# Mutations in a minibinder against a DUF2605 domain-containing protein

The target was a DUF2605 domain-containing protein from the Terrabacteria group.

Target sequence: MLNSNLPESELLKTLLKPLLQDFQYWFGRSRSLLETETINFLTAEEQANLLERIKQAQQEVNAAQILFEATGEQVGIEMAVLAPWHHLVTECWKVAMRLRLQQSQTRLEN

Starting binder sequence: MKDDDKEFMKLFKEFQKKWAKRYEALLEVEAKKSKDRDPDEIDKAKKAAADIFNENLAFLEHGEKEWDELEKEWKKENKKKKKK

Co-folded model of the target and the binder:
């Protein structure tokens, strides 16, 4: 339950700033993985498409962070963009998790 | 499970909890800004977010169980090697 007595600008700073940082962390991690690994359960087209969506999302998060800072952390982001970013992070994480499990299973079989 | 794999799972679980809590809070802020916004739309968005969180948590817990099983097999193999 959020404290509704906080000023809106403090709510946005407390809630939004860390989320933007988390998106940058996960998008960066996902981009690095997709640029260095061949994902054998994805086609090359699927992997390229996912990578391009991540790169676009990184640009969007960067722009949002710049705008948020430039307005003294008072301008909110349209909520319509947050859920798609979260879905993309989750998609990327599931790919990474499946790859790590597959690699762990291979090590045990050897 | 390697330490890096354990940290990977932990960090994402923390992210999912933080996201769910903070996204719901941001929806509340948005609802307060718009007196004309349909309350049912806000409730539907909250429910959708909770459903997605629960699905992600279930997926995460499944992965943790799979890695726990691999770790048990690794420990059994290691005990066999020490006895030799």
């Amino acid at each position: 339950m959020l404290n509704s007595n906080l000023p809106e600008s403090e709510l946005l700073k407390t809630l939004l700033k860390p989320l933007l940082q988390d998106f940058q962390y996960w998008f960066g991690r996902s981009r690095s993985l997709l640029e260095t690994e061949t994902i054998n359960f994805l086609t090359a087209e699927e992997q390229a498409n996912l990578l391009e969506r991540i790169k676009q999302a990184q640009q969007e998060v960067n722009a949002a962070q710049i705008l948020f800072e430039a307005t003294g952390e008072q301008v909110g982001i349209e909520m319509a963009v947050l859920a798609p970013w979260h879905h993309l992070v989750t998609e990327c994480w599931k790919v990474a998790m499946r790859l790590r499990l597959q690699q762990s299973q291979t090590r045990l079989e050897n | 499970m390697k330490d890096d794999d354990k940290e990977f799972m932990k960090l994402f679980k923390e992210f999912q909890k933080k996201w769910a809590k903070r996204y719901e809070a941001l929806l509340e802020v948005e609802a307060k800004k718009s007196k004309d916004r349909d309350p049912d739309e806000i409730d539907k968005a909250k429910k959708a977010a909770a459903d997605i969180f629960n699905e992600n948590l279930a997926f995460l817990e499944h992965g943790e169980k799979e890695w726990d099983e691999l770790e048990k097999e690794w420990k059994k193999e290691n005990k066999k090697k020490k006895k030799k």

Every structure and every effect on binding described here was computed rather than measured.

## F to I at position 59

In the binder's second helix, F59 lay against target W93, K94 and M97. Isoleucine left the modelled interaction about unchanged, and the starting design remained the running best. I59 kept target W93 and K94 and exchanged M97 for T90, suggesting that an aromatic ring was dispensable here.

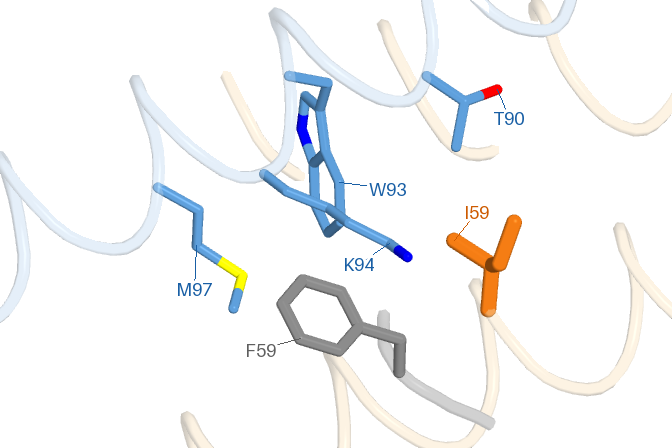
F to I at position 59, with the old side chain gray, the new one orange, and target T90, W93, K94 and M97 blue. The close-ups each come from a single predicted structure, whose polar contacts are dashed; the text goes by what most predictions agree on, which may be fewer bonds.

## A to M at position 20 and I to F at position 52

Binder A20, in the first helix, had no steady target contact, while I52, in the second, grazed target H86 and H87. The modelled interaction got stronger, and both mutations were carried forward. M20 found no steady partner, but F52 settled against target H86, H87 and T90. The larger ring probably covered this patch better, although neither mutation was tested alone.

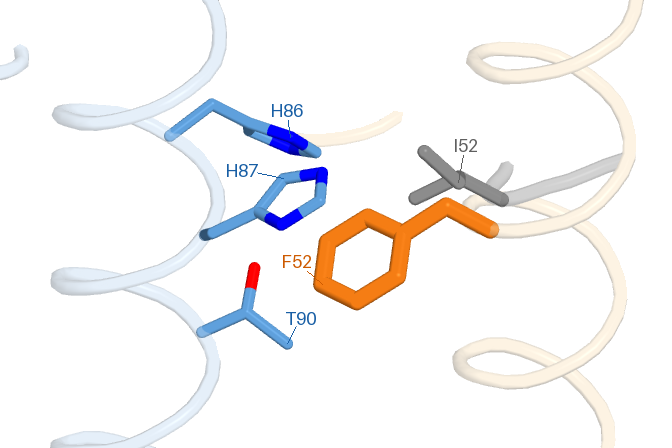
I to F at position 52, beside target H86, H87 and T90.

## L to A at position 70 and E to H at position 73

Late in the second helix, binder L70 touched target Q105, and E73 touched target L108. Predicted affinity hardly moved, so the running best stood. A70 made only glancing contacts and H73 no steady ones, hinting that the original packing contributed little.

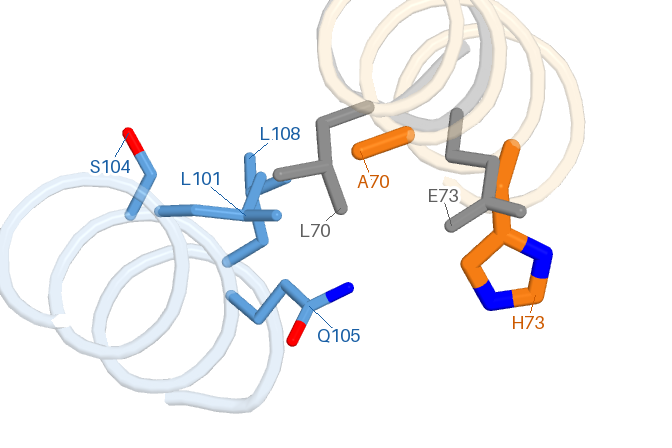
L to A at position 70 and E to H at position 73, near target Q105 and L108.

## F to L at position 15

Binder F15, in the first helix, nestled among target D22, F23, W26, H86 and V89. Leucine was expected to reduce affinity greatly and was not kept. No reliable bound structure emerged, leaving the new contacts unknown. A smaller, nonaromatic side chain may have filled this ring-lined site poorly.

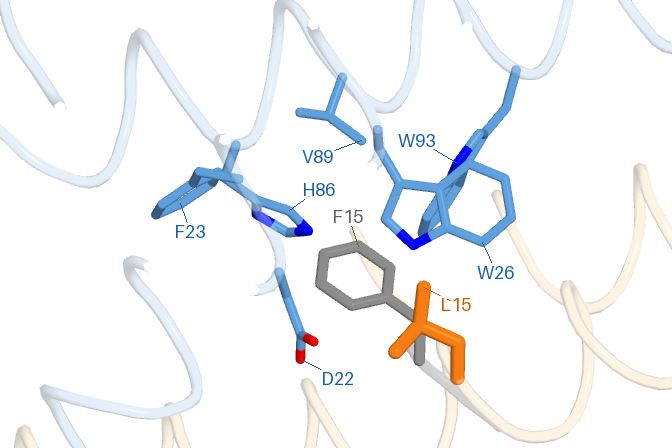
F to L at position 15, with target D22, F23, W26, H86 and V89.

## F to V at position 59

Binder F59 still rested on target W93, K94 and M97. Valine strengthened the modelled interaction, and this candidate became the running best. Yet V59 only brushed target K94 and M97, and no contacts were gained elsewhere, so the contacts did not explain the improvement.

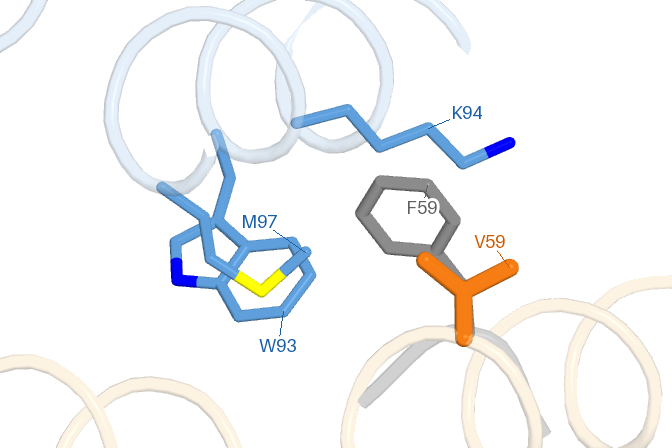
F to V at position 59, beside target W93, K94 and M97.

## K to E at position 18 and R to L at position 22

In the first helix, binder K18 formed a salt bridge with target D22, and binder R22 lay along target L15, P18 and L19. The modelled interaction got much weaker, and the pair was discarded. E18 lost the bridge, and L22 no longer reached target P18. Removing positive charges and adding a negative one near an aspartate was probably unfavorable, though the mutations' shares could not be separated.

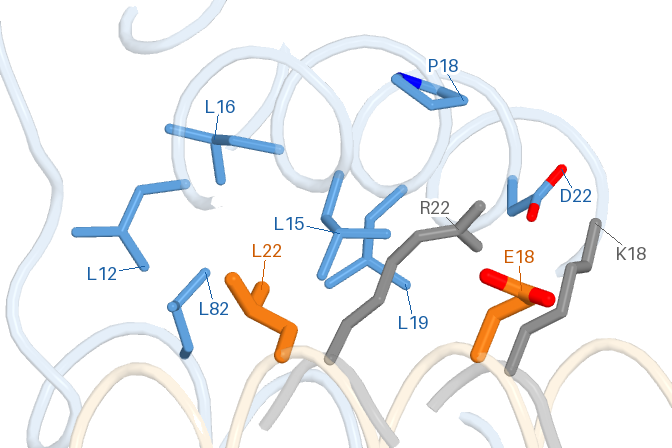
K to E at position 18 and R to L at position 22, near target L15, P18, L19 and D22.

## W to L at position 67 and E to K at position 73

In the second helix, binder W67 contacted target M97, R100 and L101 and hydrogen-bonded to S104, while binder E73 touched target L108. Together the mutations were expected to enhance affinity, and both joined the running best. L67 retained target R100 and L101, and K73 retained L108. Target R107 gained a salt bridge with binder E71 and contact with binder W74, so the pair may have helped indirectly by repositioning its neighbors.

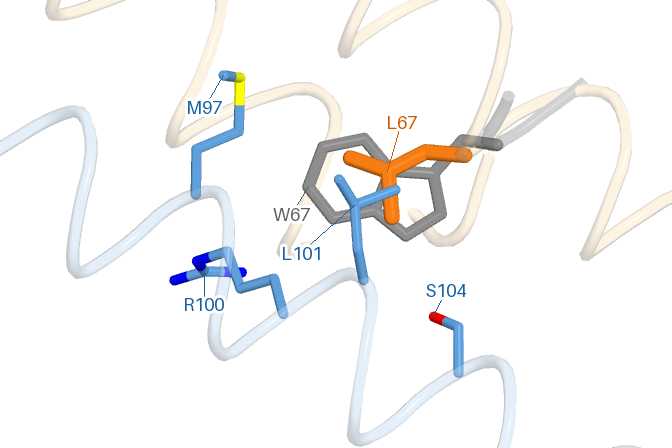
W to L at position 67, beside target M97, R100, L101 and S104.

## V to E at position 59

Binder V59 only skimmed target K94 and M97. With glutamate, predicted affinity stayed level, and valine was retained. E59 formed a salt bridge with target K94, but the cost of stripping water from both charges may have offset the attraction.

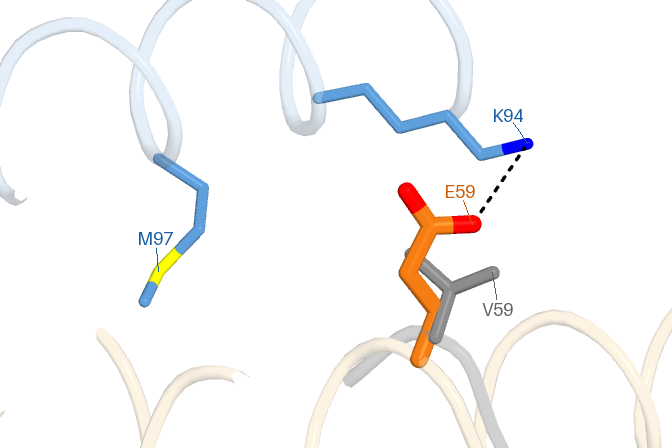
V to E at position 59, near target K94 and M97.

## M to D at position 9 and F to L at position 15

In the first helix, binder M9 touched target W93 and M97, and F15 occupied its site around target F23, W26 and H86. This candidate had a much weaker modelled interaction and was set aside. D9 formed a salt bridge with target R100 as binder D4 lost its own, and L15 fell short of target F23 and V89. Leucine alone had already been costly and might have accounted for the decline.

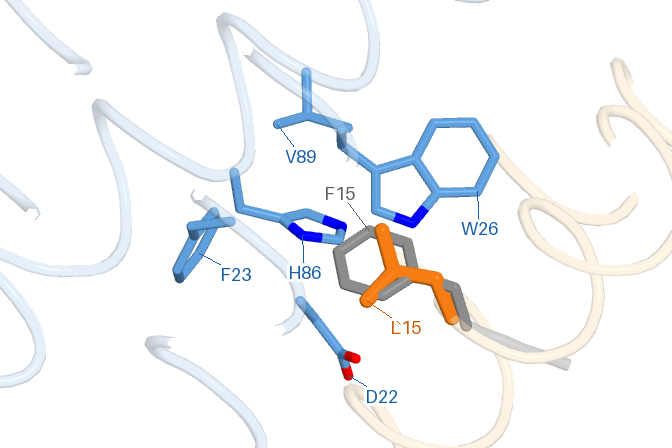
F to L at position 15, among target D22, F23, W26, H86 and V89.

## F to D at position 8 and F to T at position 15

Binder F8, in the first helix, was surrounded by target W26, R29, W93, A96, M97 and R100, and binder F15 also leaned on W26. Replacing both rings was expected to reduce affinity sharply, so neither mutation was kept. D8 made only a salt bridge with target R29, and T15 touched target W26 and W93. Small polar residues apparently could not replace the buried aromatic surface.

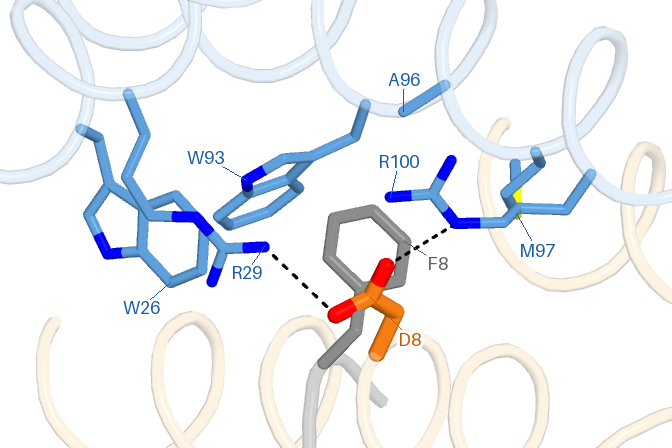
F to D at position 8, among target W26, R29, W93, A96, M97 and R100.

## F to T at position 15 and W to N at position 19

Binder F15 and W19, one helical turn apart, shared target F23 and H86. W19 also reached target L19, L82 and A83 and hydrogen-bonded to H86. The modelled interaction became far weaker, and the running best stood. T15 held only target W26, and N19 only H86, suggesting that a continuous nonpolar patch had been hollowed out.

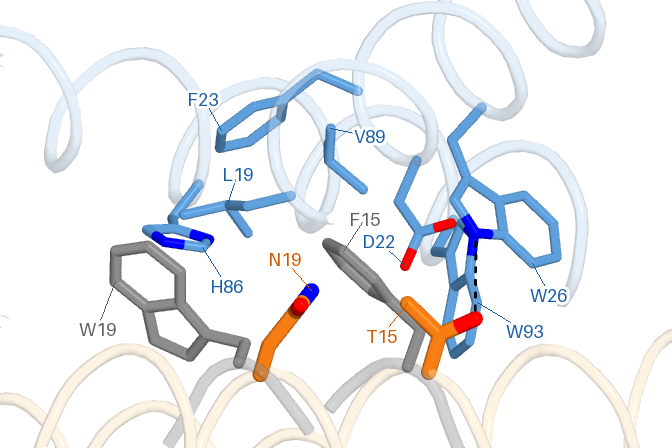
F to T at position 15 and W to N at position 19, with target L19, F23, W26 and H86.

## M to Y at position 9

Binder M9 sat against target W93 and M97. Tyrosine weakened the modelled interaction and was not adopted. Y9 touched the same residues, so the contacts offered no explanation, though flexible methionine may have fitted more easily than a rigid ring.

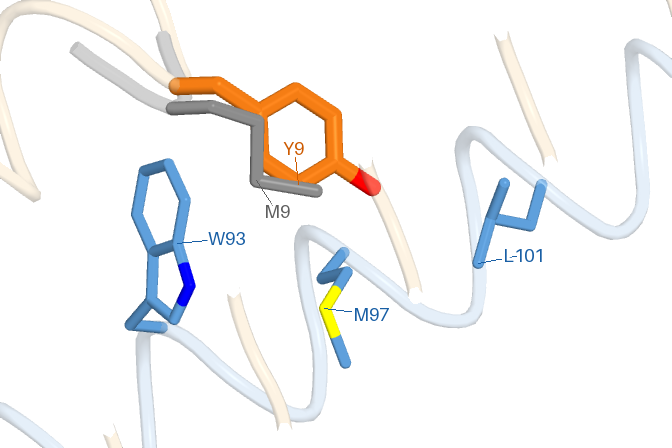
M to Y at position 9, beside target W93, M97 and L101.

## L to E at position 11 and W to N at position 19

In the first helix, binder L11 touched target W26, while W19 spanned target L19, F23, L82, A83 and H86. A large reduction in affinity was predicted, and the candidate was dropped. E11 gained a hydrogen bond to target Y25 and a salt bridge with R29. However, N19 kept only target H86, and binder L26, L27 and E30 lost target M79. Removing the tryptophan plausibly loosened this stretch, although that mutation was never isolated.

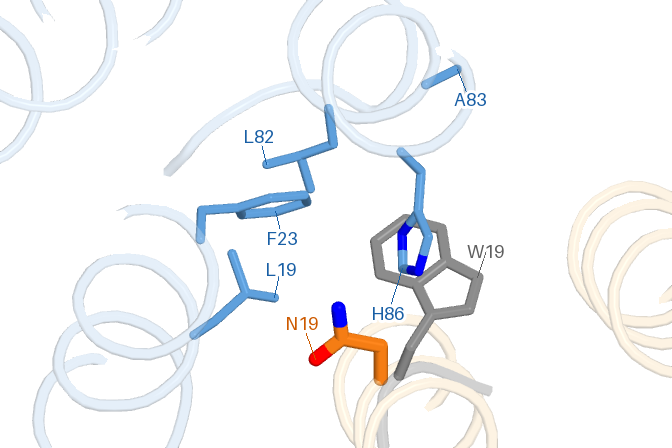
W to N at position 19, among target L19, F23, L82, A83 and H86.

## E to K at position 66

Binder E66, in the second helix, lay against target L101. Reversing its charge made little difference to the modelled interaction, and glutamate stayed. K66 scarcely reached that leucine, suggesting that neither the contact nor the charge mattered much.

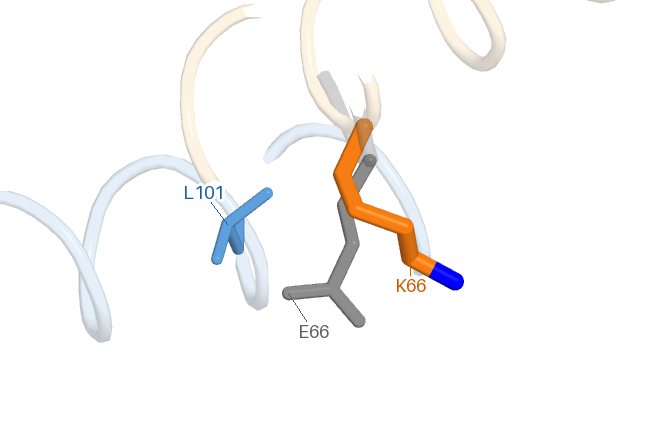
E to K at position 66, beside target L101.

## L to E at position 11 and Q to H at position 16

Binder L11 contacted target W26, and binder Q16, also in the first helix, touched and hydrogen-bonded to target H86. The pair was expected to reduce affinity and was not carried forward. E11 again engaged target Y25 and R29, while H16 kept the hydrogen bond but lost the packing. Binder F8 also lost target W26, and binder W19 its hydrogen bond to H86, so disturbed neighbors may have outweighed the new polar contacts.

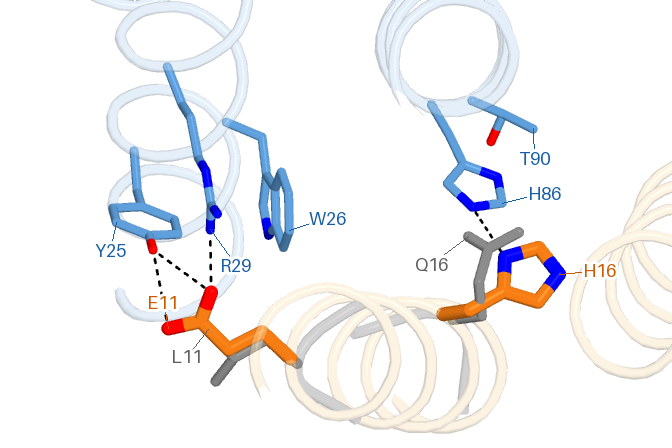
L to E at position 11 and Q to H at position 16, near target Y25, W26, R29 and H86.

## F to N at position 8 and N to R at position 56

Binder F8 filled the site around target W26, W93 and M97, while N56, in the second helix, touched target T90 and hydrogen-bonded to K94. The modelled interaction weakened greatly, and both mutations were rejected. N8 made only a hydrogen bond to target R29, and R56 lay along target H86, H87 and T90 without the bond to K94. Losing the ring was a likely cause, but arginine may have contributed.

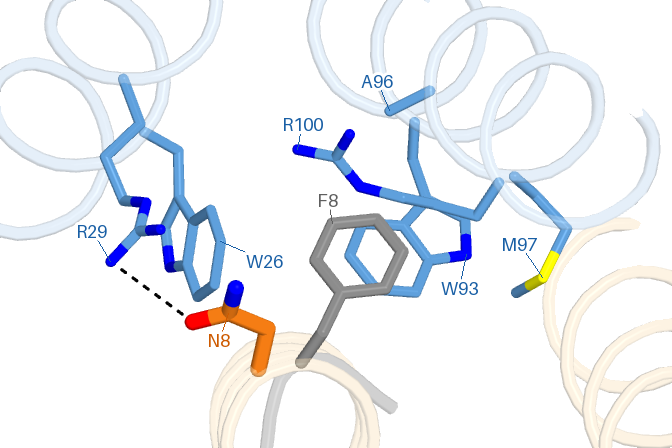
F to N at position 8, among target W26, R29, W93, A96, M97 and R100.

## The final design and what the predictions favored

The overall best carried A to M at position 20, I to F at position 52, F to V at position 59, W to L at position 67 and E to K at position 73. Its modelled interaction was far stronger than the starting design's, and its interface was predicted with confidence.

Final binder sequence: MKDDDKEFMKLFKEFQKKWMKRYEALLEVEAKKSKDRDPDEIDKAKKAAADFFNENLAVLEHGEKELDELEKKWKKENKKKKKK

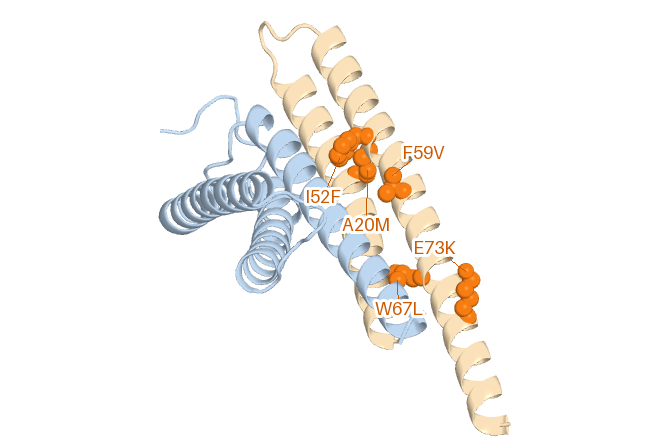
The final complex, with the target pale blue, the binder pale orange and the mutated side chains as orange spheres.

The predictions favored large aromatic residues at binder positions 8, 15 and 19, along one helical face, against target F23, W26, H86 and W93. The evidence was most direct for F15, since F8 and W19 were changed only alongside other residues. Binder F12 shared this face but was never varied. Around these rings, the favored designs kept nonpolar M9 and L11, hydrogen-bonding Q16, and positive K18 and R22 near target D22.

On the binder's second helix, the predictions favored aromatic F52 (introduced with M20), small V59, and aliphatic L67 paired with K73. Positions 59, 66, 70 and 73 tolerated varied side chains. The changes to avoid were shrinking the central rings, stripping positive charge from beside target D22, and trading the first helix's nonpolar packing for new salt bridges or hydrogen bonds.